The starting design is an antibody Fv modelled against a glutaredoxin from Rhabditida nematodes. Its structures and every effect on binding described here come from computation, not from experiment.

Target sequence: MFMKGTQQEPMCGFSRNVKLILDFHNVKFKDYNVLEDAELREGIKVYSEWPTIPQVYVKSEFVGGCDILVEMHKEGEISDFFDSKGIPNKYGKKD

Starting design: VH: QVQLQESGPGLVKPSQTLSLTCTVSAYSITGPGSLNWIRQHPGKGLEWIGYILNTGRTLYNPSLKSRVTISRDTSKNQFSLKLSSVTAADTAVYYCARLSGRPNYDSWGQGTTLTVSS VL: DIQMTQSPSSLSASVGDRVTITCRASQNIDDNLAWYQQKPGKVPKPLIYSASSLQSGVPSRFSGSGSGTDFTLTISSLQPEDVATYFCHQPIANPYTFGAGTKLELK

Residues are numbered sequentially along each chain, without an antibody numbering scheme. In CDR-H2, heavy Tyr51 and Leu53 lie against target Trp50 and Ile68, and Tyr51 hydrogen-bonds to target Asp67. Heavy Arg57, Leu59 and Lys65 meet the helical stretch from target Asp67 to Glu77, while heavy Pro32, Leu99 and Pro103 cover the loop carrying target Glu49 and Pro51. Light Asp30 and Asp31 face a basic patch, light Ile92 rests on target Phe14 and Thr52, and light Tyr96 also hydrogen-bonds to target Asp67.

Each mutant is compared with the parent, the best design so far, which initially is this starting design.

The first mutant combines heavy p.Pro32His in CDR-H1 with heavy p.Leu53Gln in CDR-H2, and computed binding stays about level. His32 only grazes target Glu49, where proline sat snugly. Gln53 keeps target Trp50 but lets go of Ile68. Those lost contacts seem to matter little, although the mutations could mask each other. The parent is kept.

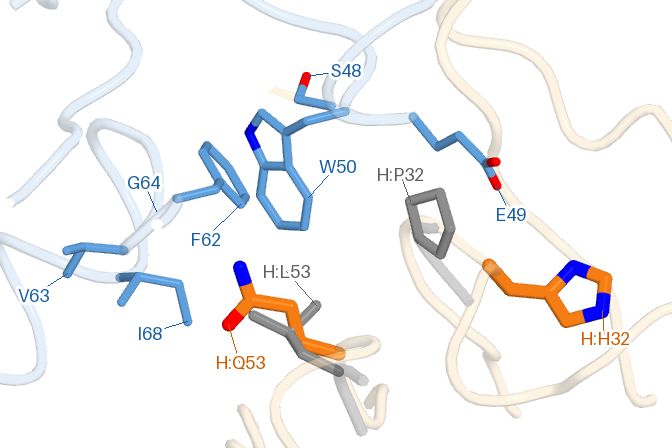
Heavy p.Pro32His and p.Leu53Gln with target Glu49, Trp50 and Ile68, old side chains in gray, new ones in orange and target residues in blue. Only one of the repeated predictions is pictured each time, with dashes for its possible hydrogen bonds; a bond that most other predictions lack is treated as absent in the text.

With light p.Tyr96Arg in CDR-L3, the modelled interaction gets weaker. Tyrosine hydrogen-bonds to target Asp67, and arginine could in principle form a salt bridge there, but the mutant cannot be placed with confidence. A rigid ring presenting a hydroxyl may suit this spot better than a flexible charge. Tyr96 stays.

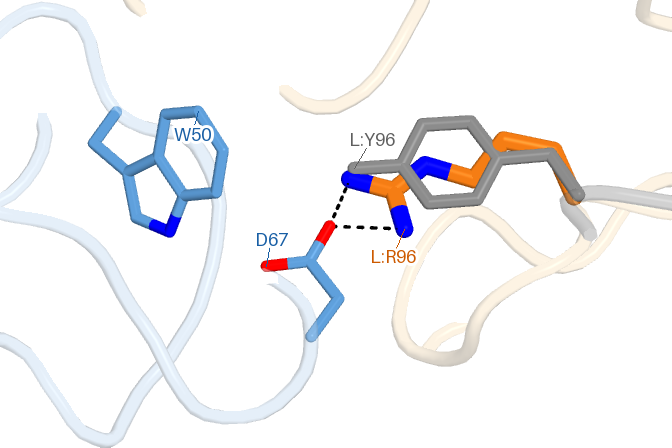
Light p.Tyr96Arg with target Trp50 and Asp67.

Pairing heavy p.Ser34Tyr in CDR-H1 with light p.Ile92Trp in CDR-L3 sends computed binding down. In the parent, Ser34 brushes target Trp50 and Ile92 nestles against target Phe14 and Thr52. The mutant has no reliable pose. Either large ring might crowd the interface, and neither is kept.

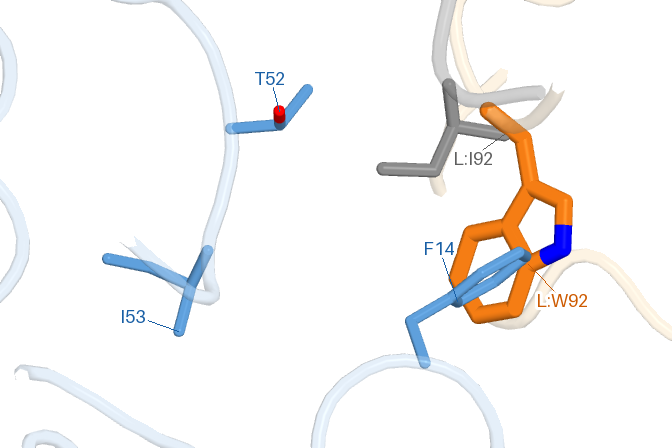
Light p.Ile92Trp, laid onto the parent's pose, with target Phe14, Thr52 and Ile53.

Light p.Ile29Arg in CDR-L1 leaves the modelled interaction essentially unchanged. Isoleucine hardly reaches target Phe14, whereas the longer arginine lies against it. Arginine can pair well with aromatic rings, but the added contact brings no predicted benefit, so the parent stands.

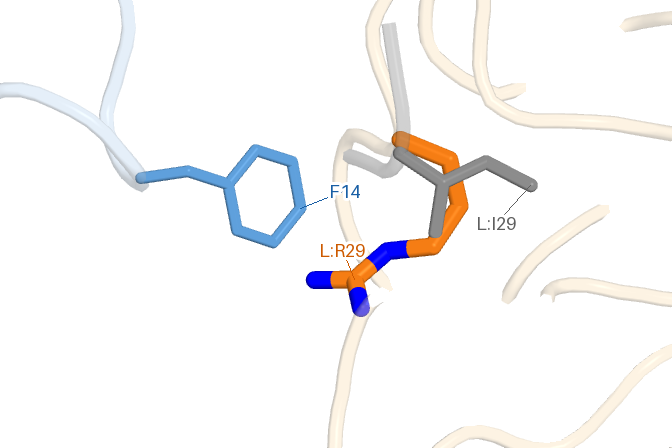
Light p.Ile29Arg with target Phe14.

Nearby, light p.Asp31Gly makes no appreciable difference to computed binding. Aspartate forms salt bridges with target Lys4 and Arg41, and glycine holds no steady contact. Charge pairs at a protein surface often gain little over contact with water, which may explain why these are dispensable. With nothing gained, Asp31 remains.

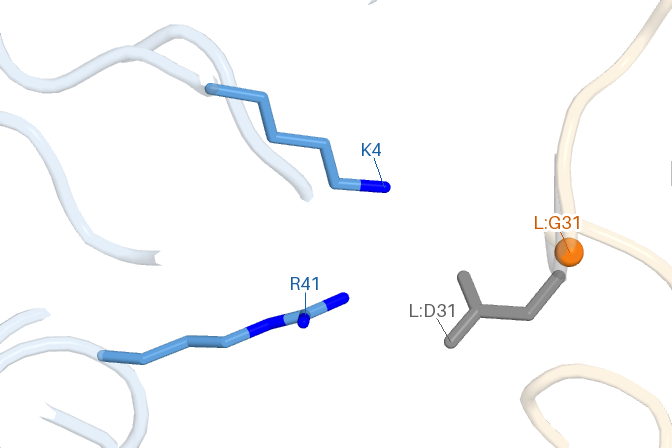
Light p.Asp31Gly with target Lys4 and Arg41.

Heavy p.Asn104Glu in CDR-H3 makes the modelled interaction much stronger. Neither asparagine nor glutamate holds a steady contact with the target here, but the backbone of heavy Gly101 gains a hydrogen bond to target Glu49. The effect is therefore probably indirect, with glutamate favoring a loop shape that fits the target. This mutant becomes the parent.

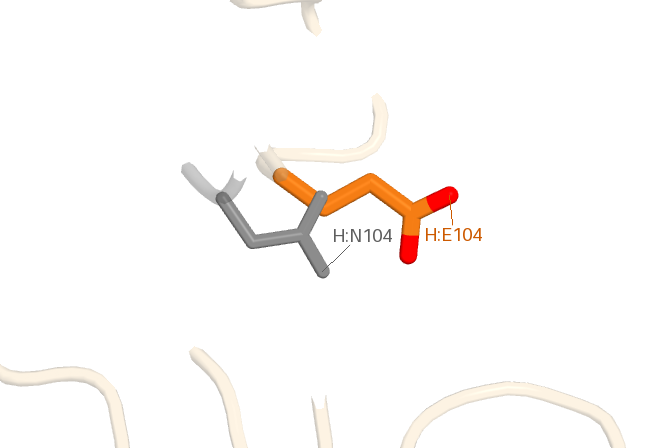
Heavy p.Asn104Glu, with no target residue close enough to be drawn.

In the same loop, heavy p.Arg102Ser lowers computed binding. Neither side chain steadily touches the target, and heavy Gly101 even gains a backbone-to-backbone hydrogen bond with target Glu49. The contacts do not explain the decline, and the mutation is set aside.

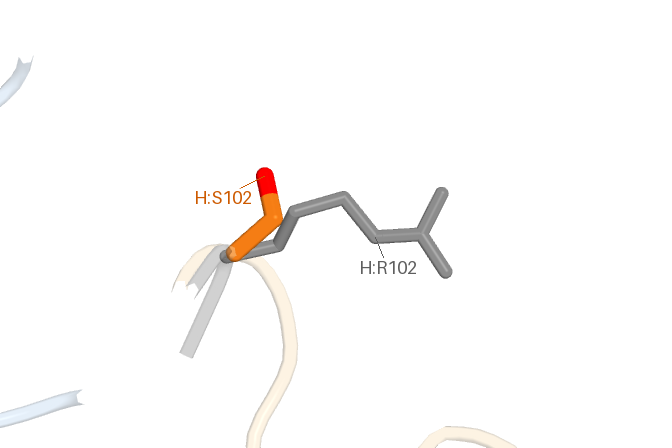
Heavy p.Arg102Ser, with no target residue within drawing range.

When heavy p.Leu59Lys in CDR-H2 is joined by light p.Asn28Phe in CDR-L1, the modelled interaction gets far weaker. Leu59 lies against target Asp67 and Glu71, while Asn28 skims target Phe14. Lysine beside acids and a ring beside a ring look complementary, yet no trustworthy pose emerges. The loss cannot be assigned to either mutation, and both are dropped.

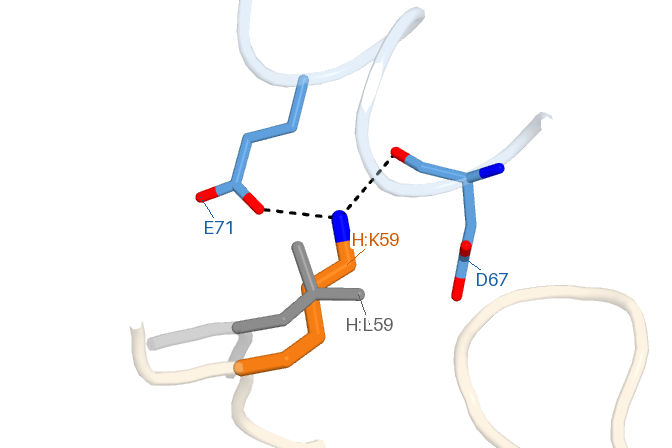
Heavy p.Leu59Lys with target Asp67 and Glu71.

Computed binding holds steady with light p.Ser53Lys in CDR-L2. Serine has no lasting contact, and lysine reaches out to form a salt bridge with target Glu42. The cost of restraining and partly dehydrating a long side chain may cancel the attraction. The parent is unchanged.

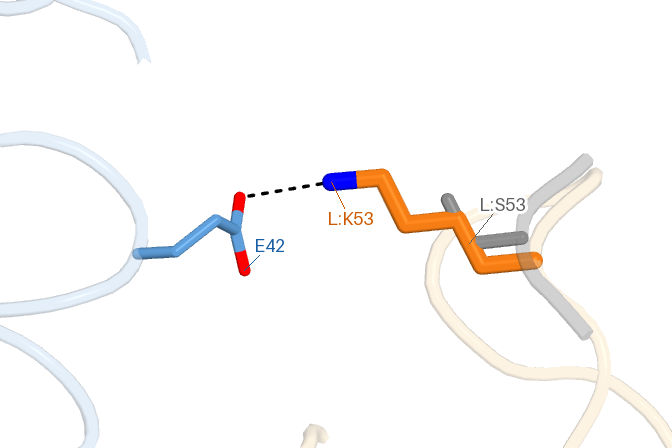
Light p.Ser53Lys with target Glu42.

Heavy p.Gly101Thr in CDR-H3, together with light p.Ser50Leu in CDR-L2, drives computed binding sharply down. In the parent, the Gly101 backbone bonds to target Glu49 and Ser50 just reaches target Lys45. The mutant's placement is uncertain. Branched threonine could disfavor a backbone shape open to glycine, or leucine could lack room. Neither is carried forward.

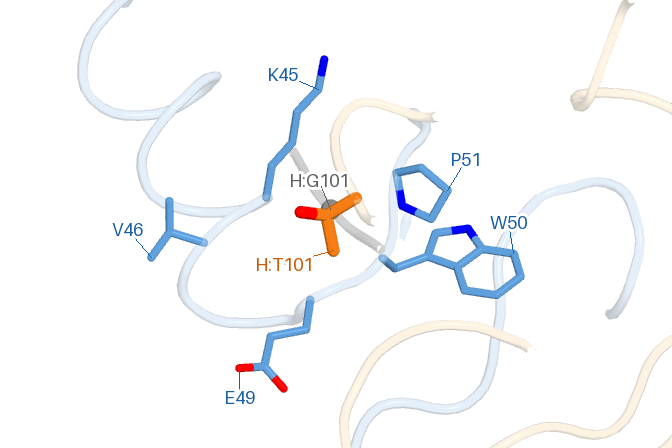
Heavy p.Gly101Thr with target Lys45, Val46, Glu49, Trp50 and Pro51.

The modelled interaction gets much weaker with heavy p.Tyr51Trp in CDR-H2. Tryptophan still lies against target Trp50 and Ile68, but tyrosine's hydrogen bond to target Asp67 is gone. Heavy Leu53 and Arg57 also lose their hold on target Ile68. The larger ring thus appears both to give up a polar anchor and to disturb its neighbors, and Tyr51 stays.

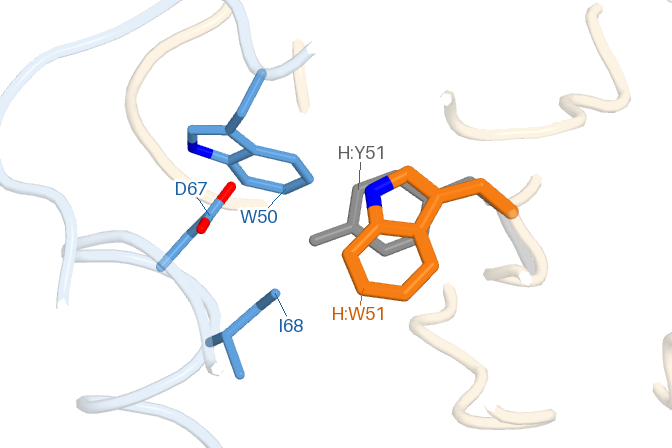
Heavy p.Tyr51Trp with target Trp50, Asp67 and Ile68.

For heavy p.Ser100Trp in CDR-H3, computed binding goes down steeply. Serine sits lightly against target Glu49, Trp50 and Pro51. Tryptophan finds no steady contact, and the hydrogen bond from heavy Gly101 to target Glu49 disappears. Bulk here probably pushes the loop out of position, so serine is retained.

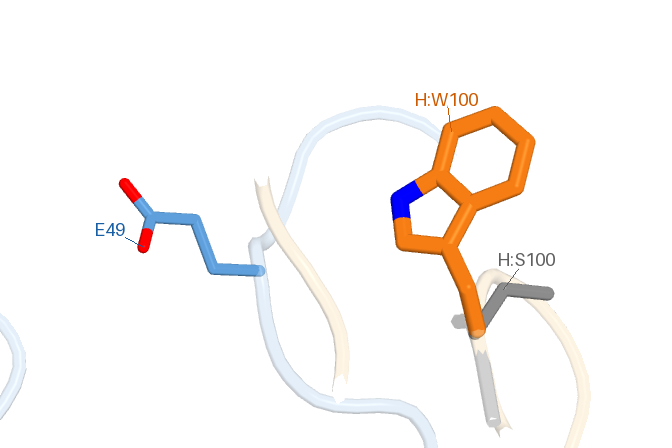
Heavy p.Ser100Trp with target Glu49.

Heavy p.Asp106Tyr, at the base of CDR-H3, raises computed binding. Neither residue has a steady target contact, but the loop's contacts shift. Heavy Arg102 now forms a salt bridge with target Glu42 and lies along target Lys45, at the price of bringing like charges together, while heavy Pro103 leaves target Pro51. The gain plausibly comes from repositioning the loop. This mutant is the new parent.

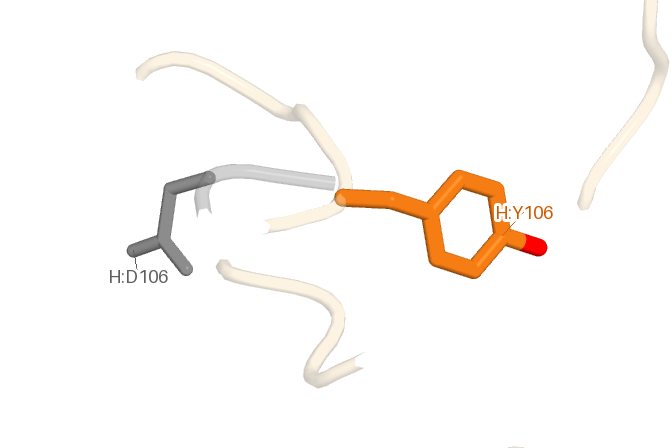
Heavy p.Asp106Tyr, with no target residue near enough to show.

Combining heavy p.Gly33Ser in CDR-H1 with light p.Asp31Trp in CDR-L1 leaves the modelled interaction far weaker. Gly33 skirts target Ser48 and Glu49 in the parent, Asp31 pairs with target Lys4 and Arg41, and the mutant has no dependable pose. Glycine at light position 31 is tolerated in an earlier parent, so lost charge alone is an unlikely cause. Tryptophan's bulk or the loss of heavy Gly33 could be responsible, and both mutations are discarded.

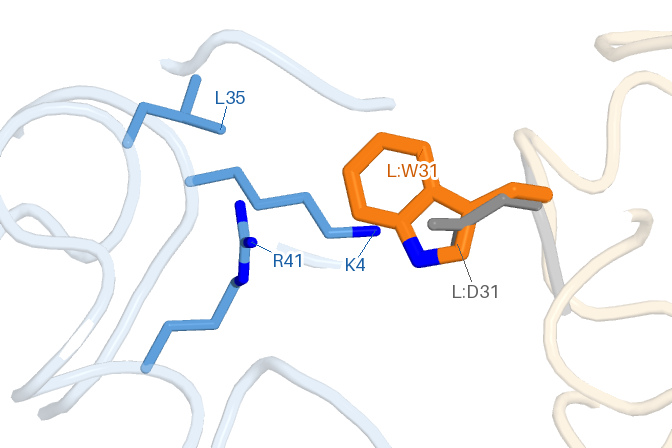
Light p.Asp31Trp with target Lys4, Leu35 and Arg41.

Heavy p.Arg102Ser returns, this time with light p.Asn32Asp in CDR-L1, and the modelled interaction gets stronger. In this parent, Arg102 pairs with target Glu42 and lies against target Lys45 and Val46. Serine gives up Val46, but hydrogen-bonds to Glu42 and still meets Lys45 without the charge repulsion. Light Asn32 brushes target Phe14 and Thr52, whereas aspartate brushes target Lys4, Pro51 and Thr52, placing a negative charge near a positive one.

Since p.Arg102Ser alone lowers computed binding in an earlier parent, any benefit from it presumably depends on the repositioned loop or on its partner mutation. Their shares cannot be separated, and both enter the parent.

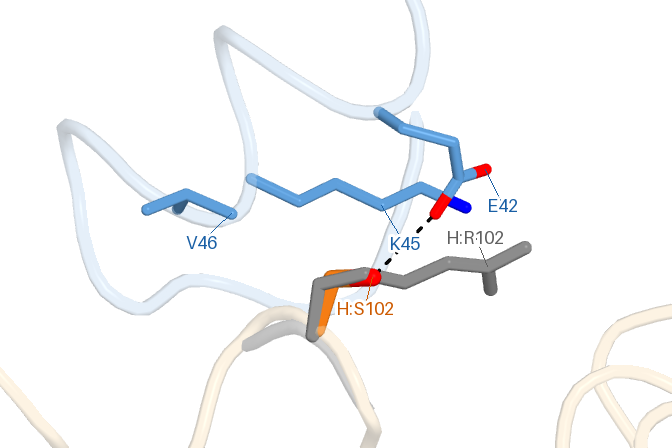
Heavy p.Arg102Ser with target Glu42, Lys45 and Val46.

With light p.Ile92Phe in CDR-L3, computed binding goes down by a wide margin. Phenylalanine meets target Phe14 and Thr52 just as isoleucine does, and light Asp32 even settles against Thr52, so the contacts do not account for the loss. A flat ring may fit less well than a compact branched side chain, which would also agree with the earlier mutant carrying tryptophan here. Ile92 is kept.

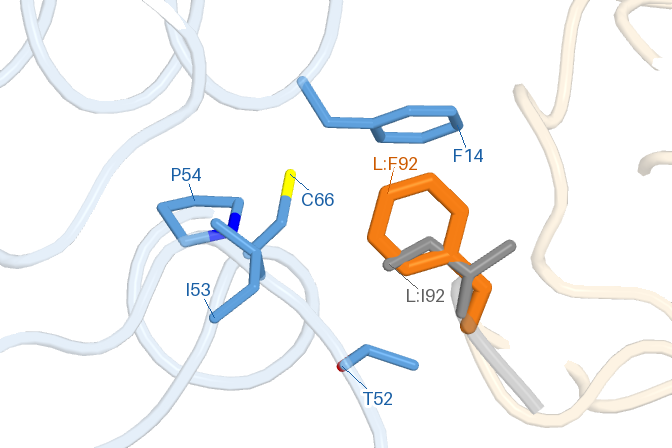
Light p.Ile92Phe with target Phe14, Thr52, Ile53, Pro54 and Cys66.

The best design overall carries heavy p.Arg102Ser, p.Asn104Glu and p.Asp106Tyr with light p.Asn32Asp. Its modelled interaction is much stronger than that of the starting design, and its interface is predicted with confidence. In this complex, heavy Arg98 also forms a salt bridge with target Glu49, and heavy Glu104 rests on target Pro51.

Final design: VH: QVQLQESGPGLVKPSQTLSLTCTVSAYSITGPGSLNWIRQHPGKGLEWIGYILNTGRTLYNPSLKSRVTISRDTSKNQFSLKLSSVTAADTAVYYCARLSGSPEYYSWGQGTTLTVSS VL: DIQMTQSPSSLSASVGDRVTITCRASQNIDDDLAWYQQKPGKVPKPLIYSASSLQSGVPSRFSGSGSGTDFTLTISSLQPEDVATYFCHQPIANPYTFGAGTKLELK

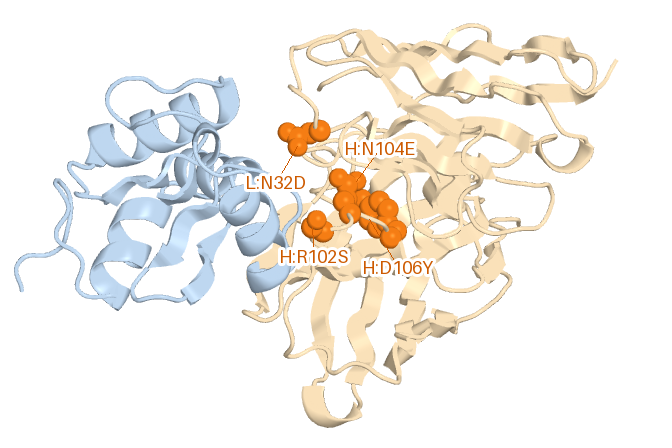
The whole final complex, with the target in pale blue, the binder in pale orange and side chains that differ from the start as orange spheres.

Against this target, the predictions favor tyrosine at heavy 51, covering target Trp50 and Ile68 while bonding to Asp67, and tyrosine at light 96, reaching that same aspartate. Over target Phe14 and Thr52, they favor a compact aliphatic side chain, isoleucine, at light 92.

They also favor a CDR-H3 that brings its backbone to target Glu49, with small residues at heavy 100 and 101, glutamate at 104 and tyrosine at 106. In that setting, serine at heavy 102 beside target Glu42 and Lys45 is favored in combination with aspartate at light 32.

The changes to avoid are large rings at heavy 100 or light 92, tryptophan at heavy 51 and arginine at light 96. Adding a salt bridge at light 53 or removing those at light 31 barely moves computed binding, so the predictions reward close fit and, apparently, loop shape more than these charge pairs.